The target is a DUF2093 domain-containing protein from Alphaproteobacteria.

Target sequence: MNMHTPSTPLPGQAILHYGDGDYTVMRPGKFVICAISGKQVPLEALKYWNPRTQEAFAGPEEALQRWKSLPPLSAKG

Starting nanobody (VHH), numbered sequentially along the chain: QLQLVESGGGLVQAGGSMRLSCAASRNSGIFRMGWHRQAPGKQRELVAKILAGRITYADSVKGRFTISRDNTKNTVYLQMNSLKVEDTAVYYCAAMTAGNADGYWGQGTQVTVSS

Computed backbone of the complex, before any changes:
Amino acid sequence: MNMHTPSTPLPGQAILHYGDGDYTVMRPGKFVICAISGKQVPLEALKYWNPRTQEAFAGPEEALQRWKSLPPLSAKG
Amino acid sequence: QLQLVESGGGLVQAGGSMRLSCAASRNSGIFRMGWHRQAPGKQRELVAKILAGRITYADSVKGRFTISRDNTKNTVYLQMNSLKVEDTAVYYCAAMTAGNADGYWGQGTQVTVSS
């Protein structure tokens, strides 16, 4: 069954793979979307991301908001 | 990668004081540092954190504990005064970085408050 509502990248939207302290470009583009606010984040301004969830953020508050909503890794780790 | 090392724990009598330290191996984009604790049989709980300069304490420690950070040494401290038996726990340092907002944890340091 085809999902008719998958996220489609916007024109100019990059797709990145986030690692610990770095990322690789999966699809070239000029910006990514903050997973919390929905704002466009130009790649030259991108500083905040979570490698576990593969999400980018516009700032530290958004990154923390996501972190608090996740089951703690530690929960267990 | 970032490593966190806690120190300063041990045995202390109720009413006493103790200072914990958490040294980070790098200051690469750390935007949150803080302390959590886990008593036996309990879930880990926030004690105190610094997020972009803003400090938050758990209600159970306000007025008794003080968190501070020395950015020149990549170190956060927890000054614990007026200690109670209920403060007995393993204390963990946690940090979040810009390039890894899932964060890092230290190994933990035991604090035991005897009556």

All structures and binding effects described here are predicted by computation rather than measured.

The first variant, R54->K + M96->L, ranks better than the starting nanobody. At position 54 in CDR2, neither arginine nor lysine makes lasting contact with the target. In CDR3, M96 lies against the target's helical residues A63, L64 and W67, and leucine keeps L64 and W67 while giving up A63. A less flexible hydrophobic side chain may suit this surface, though the two replacements are not tested separately. Both are carried forward in the reference, meaning the best design so far, on which each new variant is built and against which it is compared.

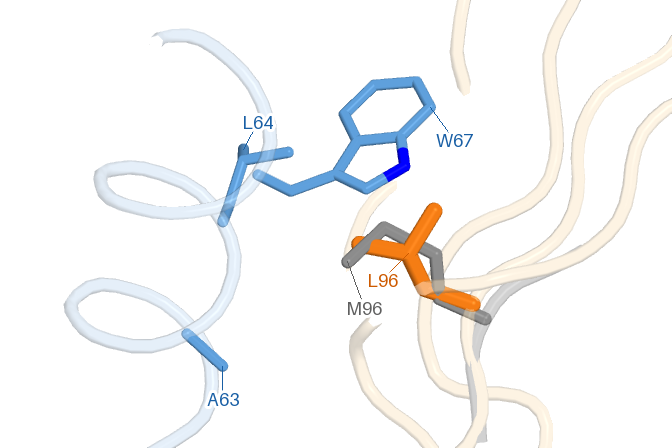
M96->L beside target A63, L64 and W67, with the old side chain gray, the new one orange and target residues blue. These views use one predicted model apiece and draw its polar contacts as dashes; the description keeps to bonds found in a majority of the models.

A101->T, in CDR3, leaves the ranking about the same. Alanine already pairs its backbone with that of W49 in a target strand. Threonine preserves this, adds a hydrogen bond to the W49 backbone, and nestles among target Y48, W49, F57 and A63. There is evidently room for it, but extra contacts do not automatically improve a design. The reference keeps alanine.

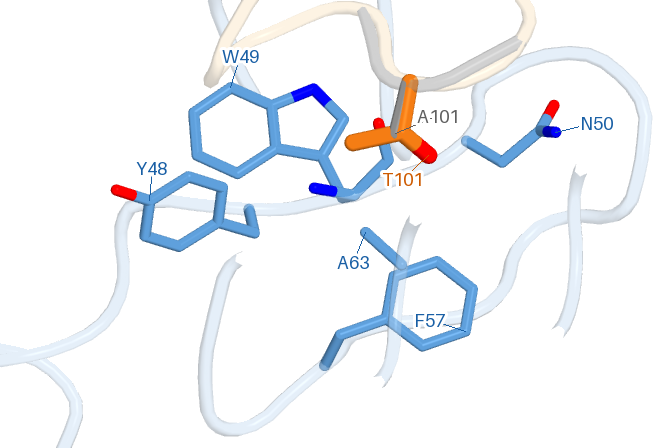
A101->T among target Y48, W49, N50, F57 and A63.

N100->H is expected to hurt a great deal. The asparagine in CDR3 hydrogen-bonds to target D20 and rests against both D20 and P51, which lie in loops. Histidine still touches both but loses the hydrogen bond, and the nanobody shifts. Binder H36 leaves target W67, and binder D102 loses its hydrogen bond to target N50. A new salt bridge from binder R26 to D20 does not make up the difference. The ring probably cannot reproduce the geometry of the smaller amide.

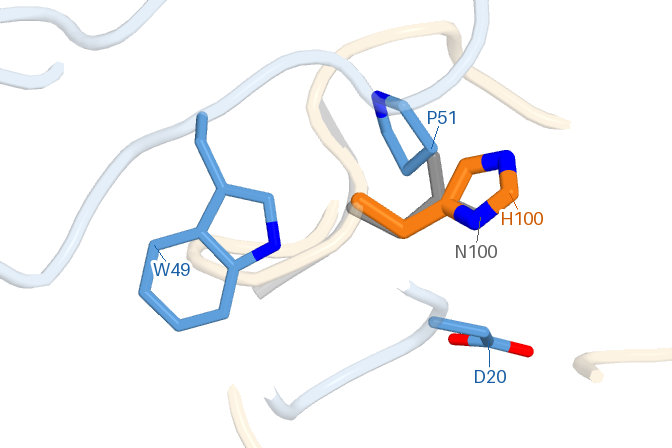
N100->H with target D20, W49 and P51.

With L96->K + G99->Q, the design ranks far worse. In the reference, L96 covers target L64 and W67, while the backbone of G99 hydrogen-bonds to target G21 and W49. The variant has no reliably modelled binding orientation, so its contacts are unknown. Burying a lysine's charge against a hydrophobic helix face is a plausible cost, but the glutamine may also contribute.

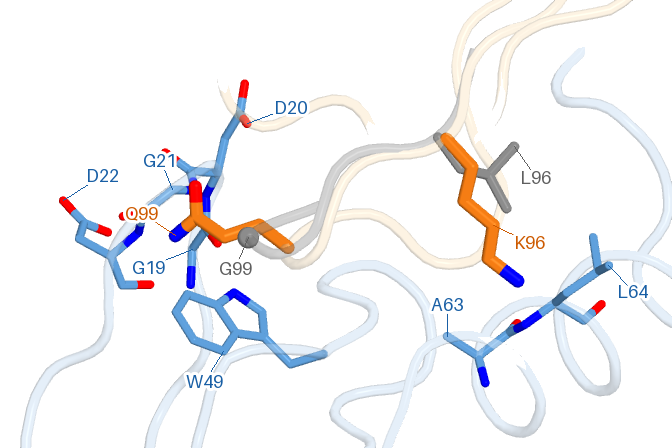
L96->K + G99->Q laid onto the reference pose, near target D20, G21, W49, A63 and L64.

R32->H + G99->E ranks worse. In CDR1, R32 leans on target W67, whereas histidine meets L64 instead. Glutamate at 99 retains the backbone hydrogen bonds to target G21 and W49 and adds packing against both, but neighboring binder A98 loses touch with target K47. An acid near target D20 could be unfavorable, as could the reduced cover over W67. This pair cannot distinguish those explanations.

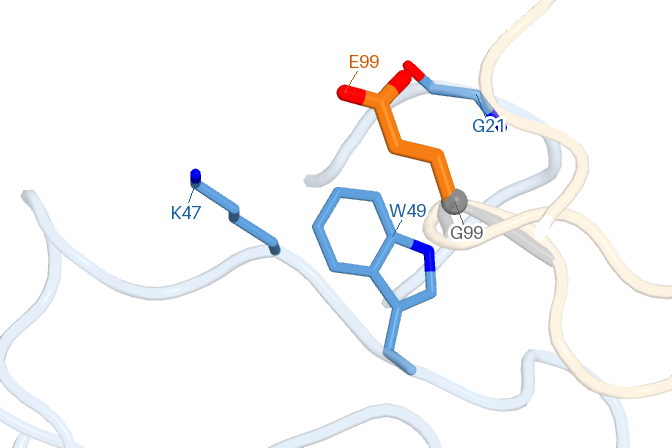
G99->E next to target G21, K47 and W49.

The combination A101->M + D102->W is expected to hurt badly. Binder D102 normally forms a salt bridge with target R52 and a hydrogen bond with N50, and its backbone bonds to W67. The variant cannot be placed on the target with confidence. Tryptophan removes the charge that complements R52, and methionine may be too long for the space where A101 pairs with target W49, so either could be responsible.

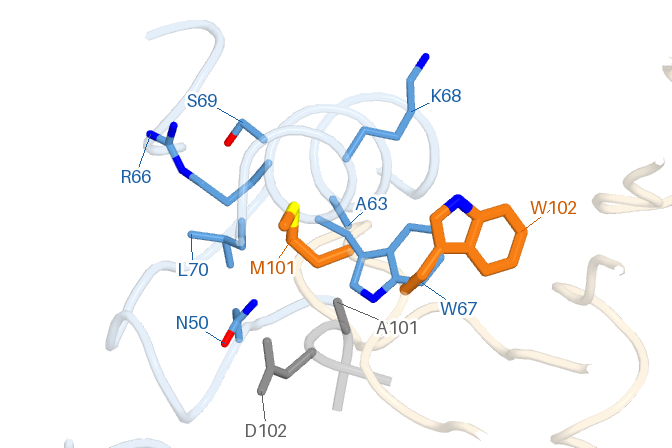
A101->M + D102->W superimposed on the reference pose, with target residues including N50, A63, W67 and L70.

R32->K + N100->D ranks far below the reference. No dependable complex emerges to show what becomes of the contact between R32 and target W67, or the hydrogen bond from N100 to target D20. Aspartate has nearly the shape of asparagine, but it lacks the amide's hydrogen-bond donor and would set one negative charge beside another. That is a likely problem, although the lysine's effect is not isolated.

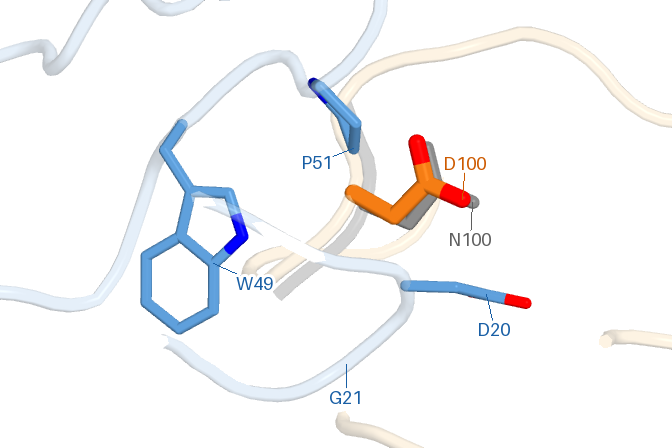
N100->D near target D20, G21, W49 and P51.

For L96->F + D102->I, the ranking is again far worse. The model leaves the binding arrangement uncertain, so only the old contacts offer clues. Phenylalanine is hydrophobic, but its broad ring may not fit where leucine meets target L64 and W67. Isoleucine, meanwhile, cannot supply aspartate's polar interactions with target N50 and R52.

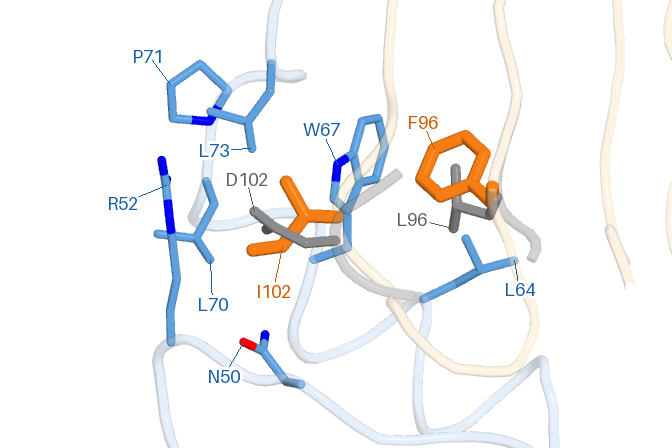
L96->F + D102->I with target residues including N50, R52, L64 and W67.

A98->M, in CDR3, is expected to help. Both residues lie against target K47 and Y48, and the alanine's backbone hydrogen bond to target W49 is actually lost. The gains appear elsewhere: binder G99 picks up a backbone hydrogen bond with K47, and binder F31 and R32 reach target A63 and L64, respectively. Methionine's long, flexible side chain suits an aromatic ring and the hydrocarbon stem of a lysine, and it may settle both CDR3 and CDR1 more snugly. This variant becomes the reference.

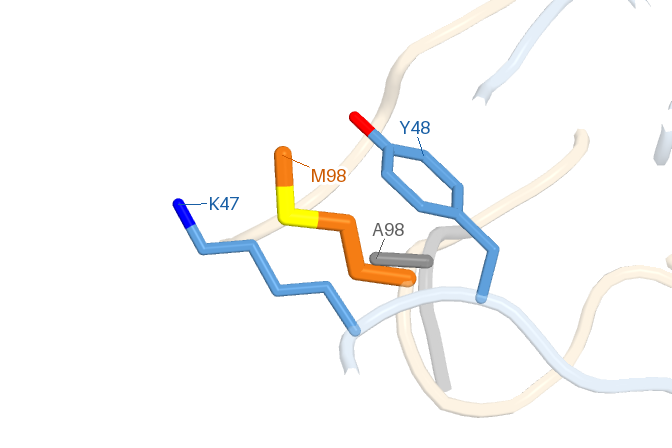
A98->M alongside target K47 and Y48.

L51->D, in CDR2, ranks far worse. Aspartate still contacts target L64, as the leucine does, while binder A94 comes away from target W67. The likely penalty is chemical: a carboxylate pressed against a leucine gives up water without gaining a polar partner. A contact can persist in a model and still be a poor match.

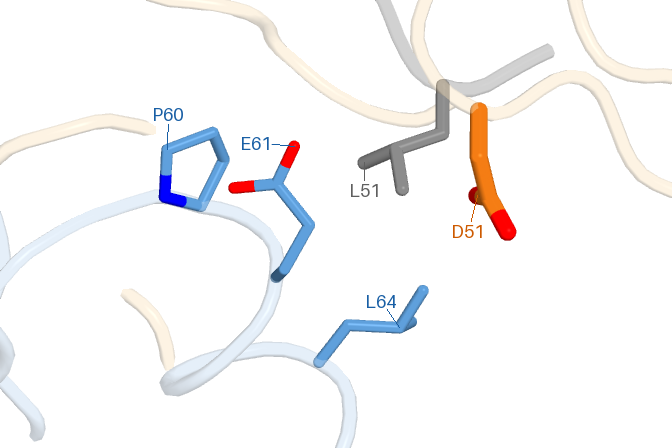
L51->D facing target P60, E61 and L64.

L96->I is expected to hurt severely. Leucine sits against target L64 and W67, but its isomer yields no trustworthy placement of the nanobody. Since size and hydrophobicity hardly change, shape is the probable cause. Isoleucine branches right next to the backbone, which may crowd its neighbors or disturb the base of CDR3 in a way that leucine and methionine do not.

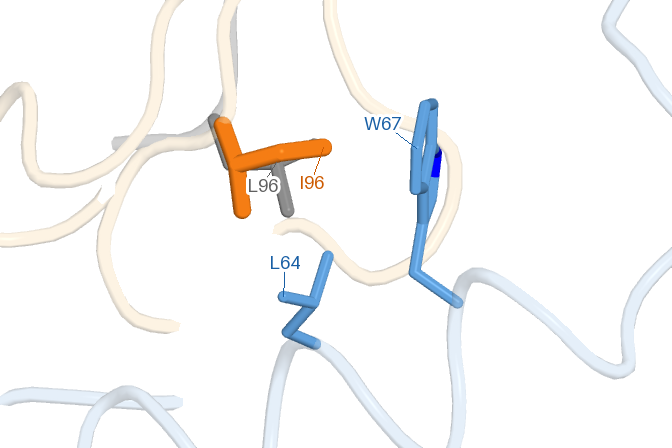
L96->I overlaid on the reference pose, beside target L64 and W67.

The variant F31->A + L51->I ranks much worse. In CDR1, the F31 ring spans target Y48, P60 and A63, linking the strand and the helix, whereas alanine only grazes Y48. Isoleucine at 51 keeps target L64 and adds P60, and binder A101 gains contact with target F57. Losing the aromatic bridge looks like the main cost, though the isoleucine is not tested alone.

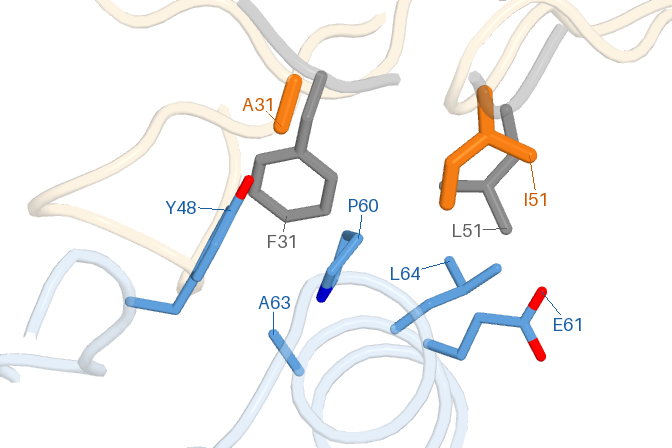
F31->A + L51->I with target Y48, P60, E61, A63 and L64.

G99->N + D102->S is expected to hurt substantially. Asparagine at 99 lies against target G21 and W49 and keeps the backbone hydrogen bonds to them, but loses the one to K47. Serine at 102 retains only the backbone bond to target W67, with no hold on N50 or R52. Being short and uncharged, it seems a poor substitute for aspartate, but both positions lose interactions here.

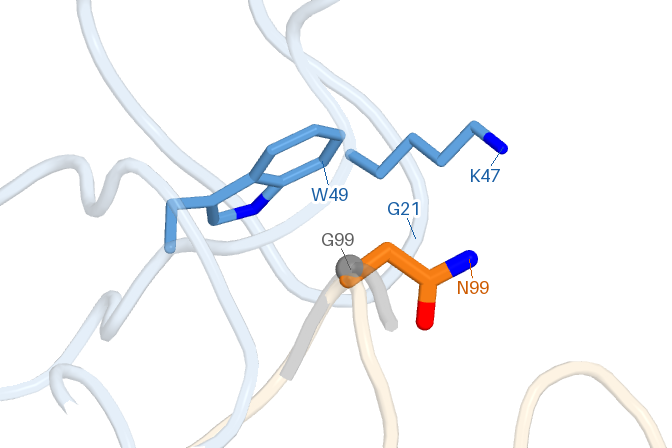
G99->N beside target G21, K47 and W49.

With M98->I + G99->Y, the ranking is far worse. In the reference, this stretch of CDR3 runs along target K47 and Y48 and makes backbone hydrogen bonds to G21, K47 and W49. The variant's position on the target is unresolved. A residue branched near the backbone followed by a bulky ring may be hard to accommodate where the chains approach so closely.

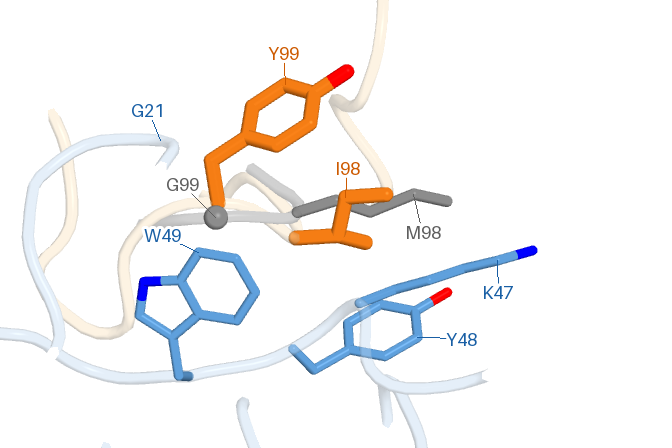
M98->I + G99->Y placed on the reference pose, near target G21, K47, Y48 and W49.

M98->A + A101->V also ranks far worse. Alanine at 98 recovers its backbone bond with target W49, and valine at 101 touches target Y48, W49, N50, F57 and A63. Along the target helix, however, binder F31 loses A63, R32 loses L64 and A94 loses W67. Undoing the favorable methionine probably explains part of the drop, and valine may add to it despite its extra packing.

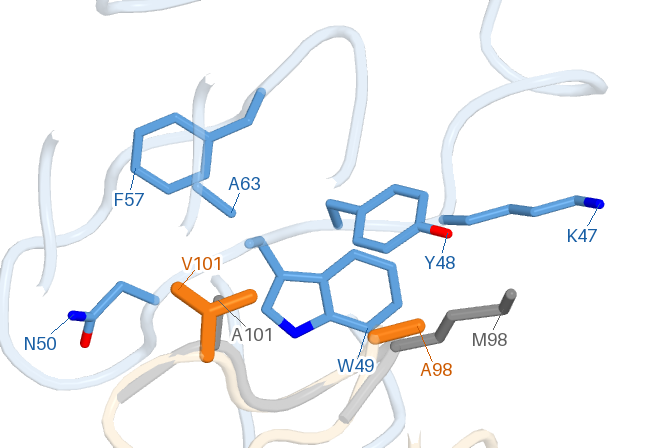
M98->A + A101->V among target K47, Y48, W49, N50, F57 and A63.

R32->Y + A101->T ranks better. Tyrosine contacts the same target residues as arginine, L64 and W67, and an uncharged aromatic ring may match that nonpolar surface more closely. Threonine again fills the space by target Y48, W49, F57 and A63 and adds its hydrogen bond to the W49 backbone. Its earlier neutral result points toward tyrosine as the source of the gain, but that comparison lacked M98, so the credit remains uncertain. Both replacements enter the reference.

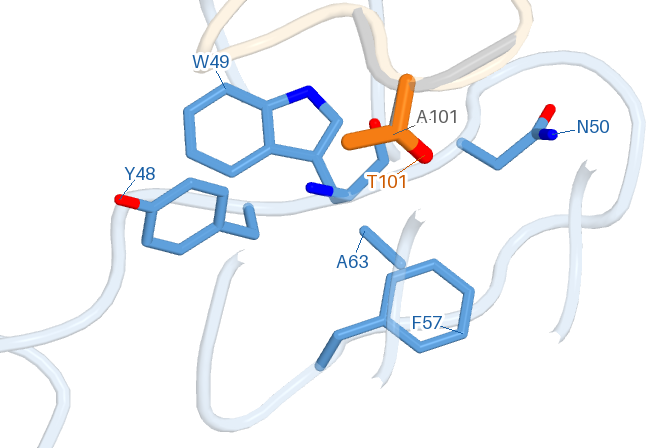
A101->T surrounded by target Y48, W49, N50, F57 and A63.

T101->V is expected to hurt greatly. Valine has almost the same shape, with a methyl in place of the hydroxyl. It keeps the packing and the backbone pairing, and even touches target N50. What disappears is threonine's additional hydrogen bond to the target W49 backbone, along with the bond from binder Y104 to target D20. Alanine does well enough without a hydroxyl, so the missing bond is unlikely to be the whole story. A methyl pushed against polar backbone may itself be costly.

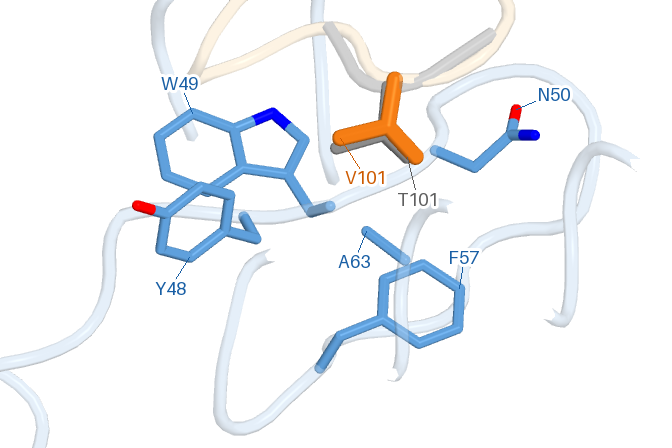
T101->V with target Y48, W49, N50, F57 and A63.

L96->M + G99->K makes little difference to the ranking. Methionine regains target A63, while lysine preserves glycine's backbone hydrogen bonds and adds packing against target G21 and W49. Elsewhere, binder A52 meets target P60, binder H36 and A94 leave target W67, and binder D102 loses its hydrogen bond to target N50. Gains and losses may cancel. Position 99 can therefore accept a side chain, at least in this pairing, perhaps because lysine is flexible and its charge suits nearby target D20. The reference is unchanged.

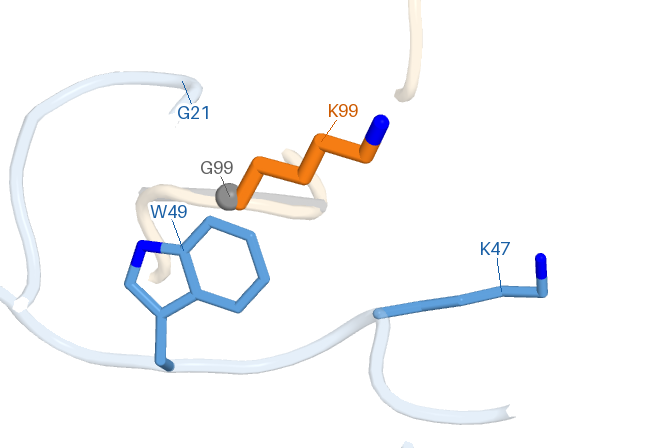
G99->K near target G21, K47 and W49.

The best design overall carries R32->Y + R54->K + M96->L + A98->M + A101->T. It ranks far better than the start, and its interface is predicted with confidence.

Final sequence: QLQLVESGGGLVQAGGSMRLSCAASRNSGIFYMGWHRQAPGKQRELVAKILAGKITYADSVKGRFTISRDNTKNTVYLQMNSLKVEDTAVYYCAALTMGNTDGYWGQGTQVTVSS

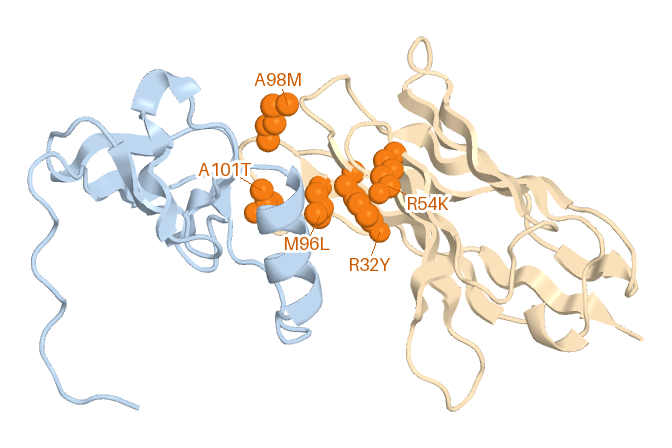
The whole final complex, with the target pale blue, the binder pale orange and side chains that differ from the start as orange spheres.

Against the target helix, the predictions favor hydrophobic and aromatic cover, especially over L64 and W67. On the binder, that means a ring at 31 reaching across to target Y48, tyrosine at 32, a nonpolar residue such as leucine at 51, and leucine or methionine at 96. Binder A94 and framework residues H36 and W105 complete the packing around W67.

Along the target strand and its neighboring loops, they favor a CDR3 that combines backbone pairing with well-placed side chains: methionine at 98 against target K47 and Y48, asparagine at 100 for target D20, threonine or alanine at 101 beside target W49, and aspartate at 102 for target N50 and R52. Glycine suits 99, with lysine tolerated alongside M96.

The clearest things to avoid are aspartate at 51, isoleucine at 96, histidine at 100 and valine at 101, each expected to hurt greatly on its own. Paired replacements also argue, less directly, against removing the F31 ring or the D102 charge, or placing an acid at 99 or 100. In these predictions, side-chain shape and matched polarity matter more than simply touching more of the target.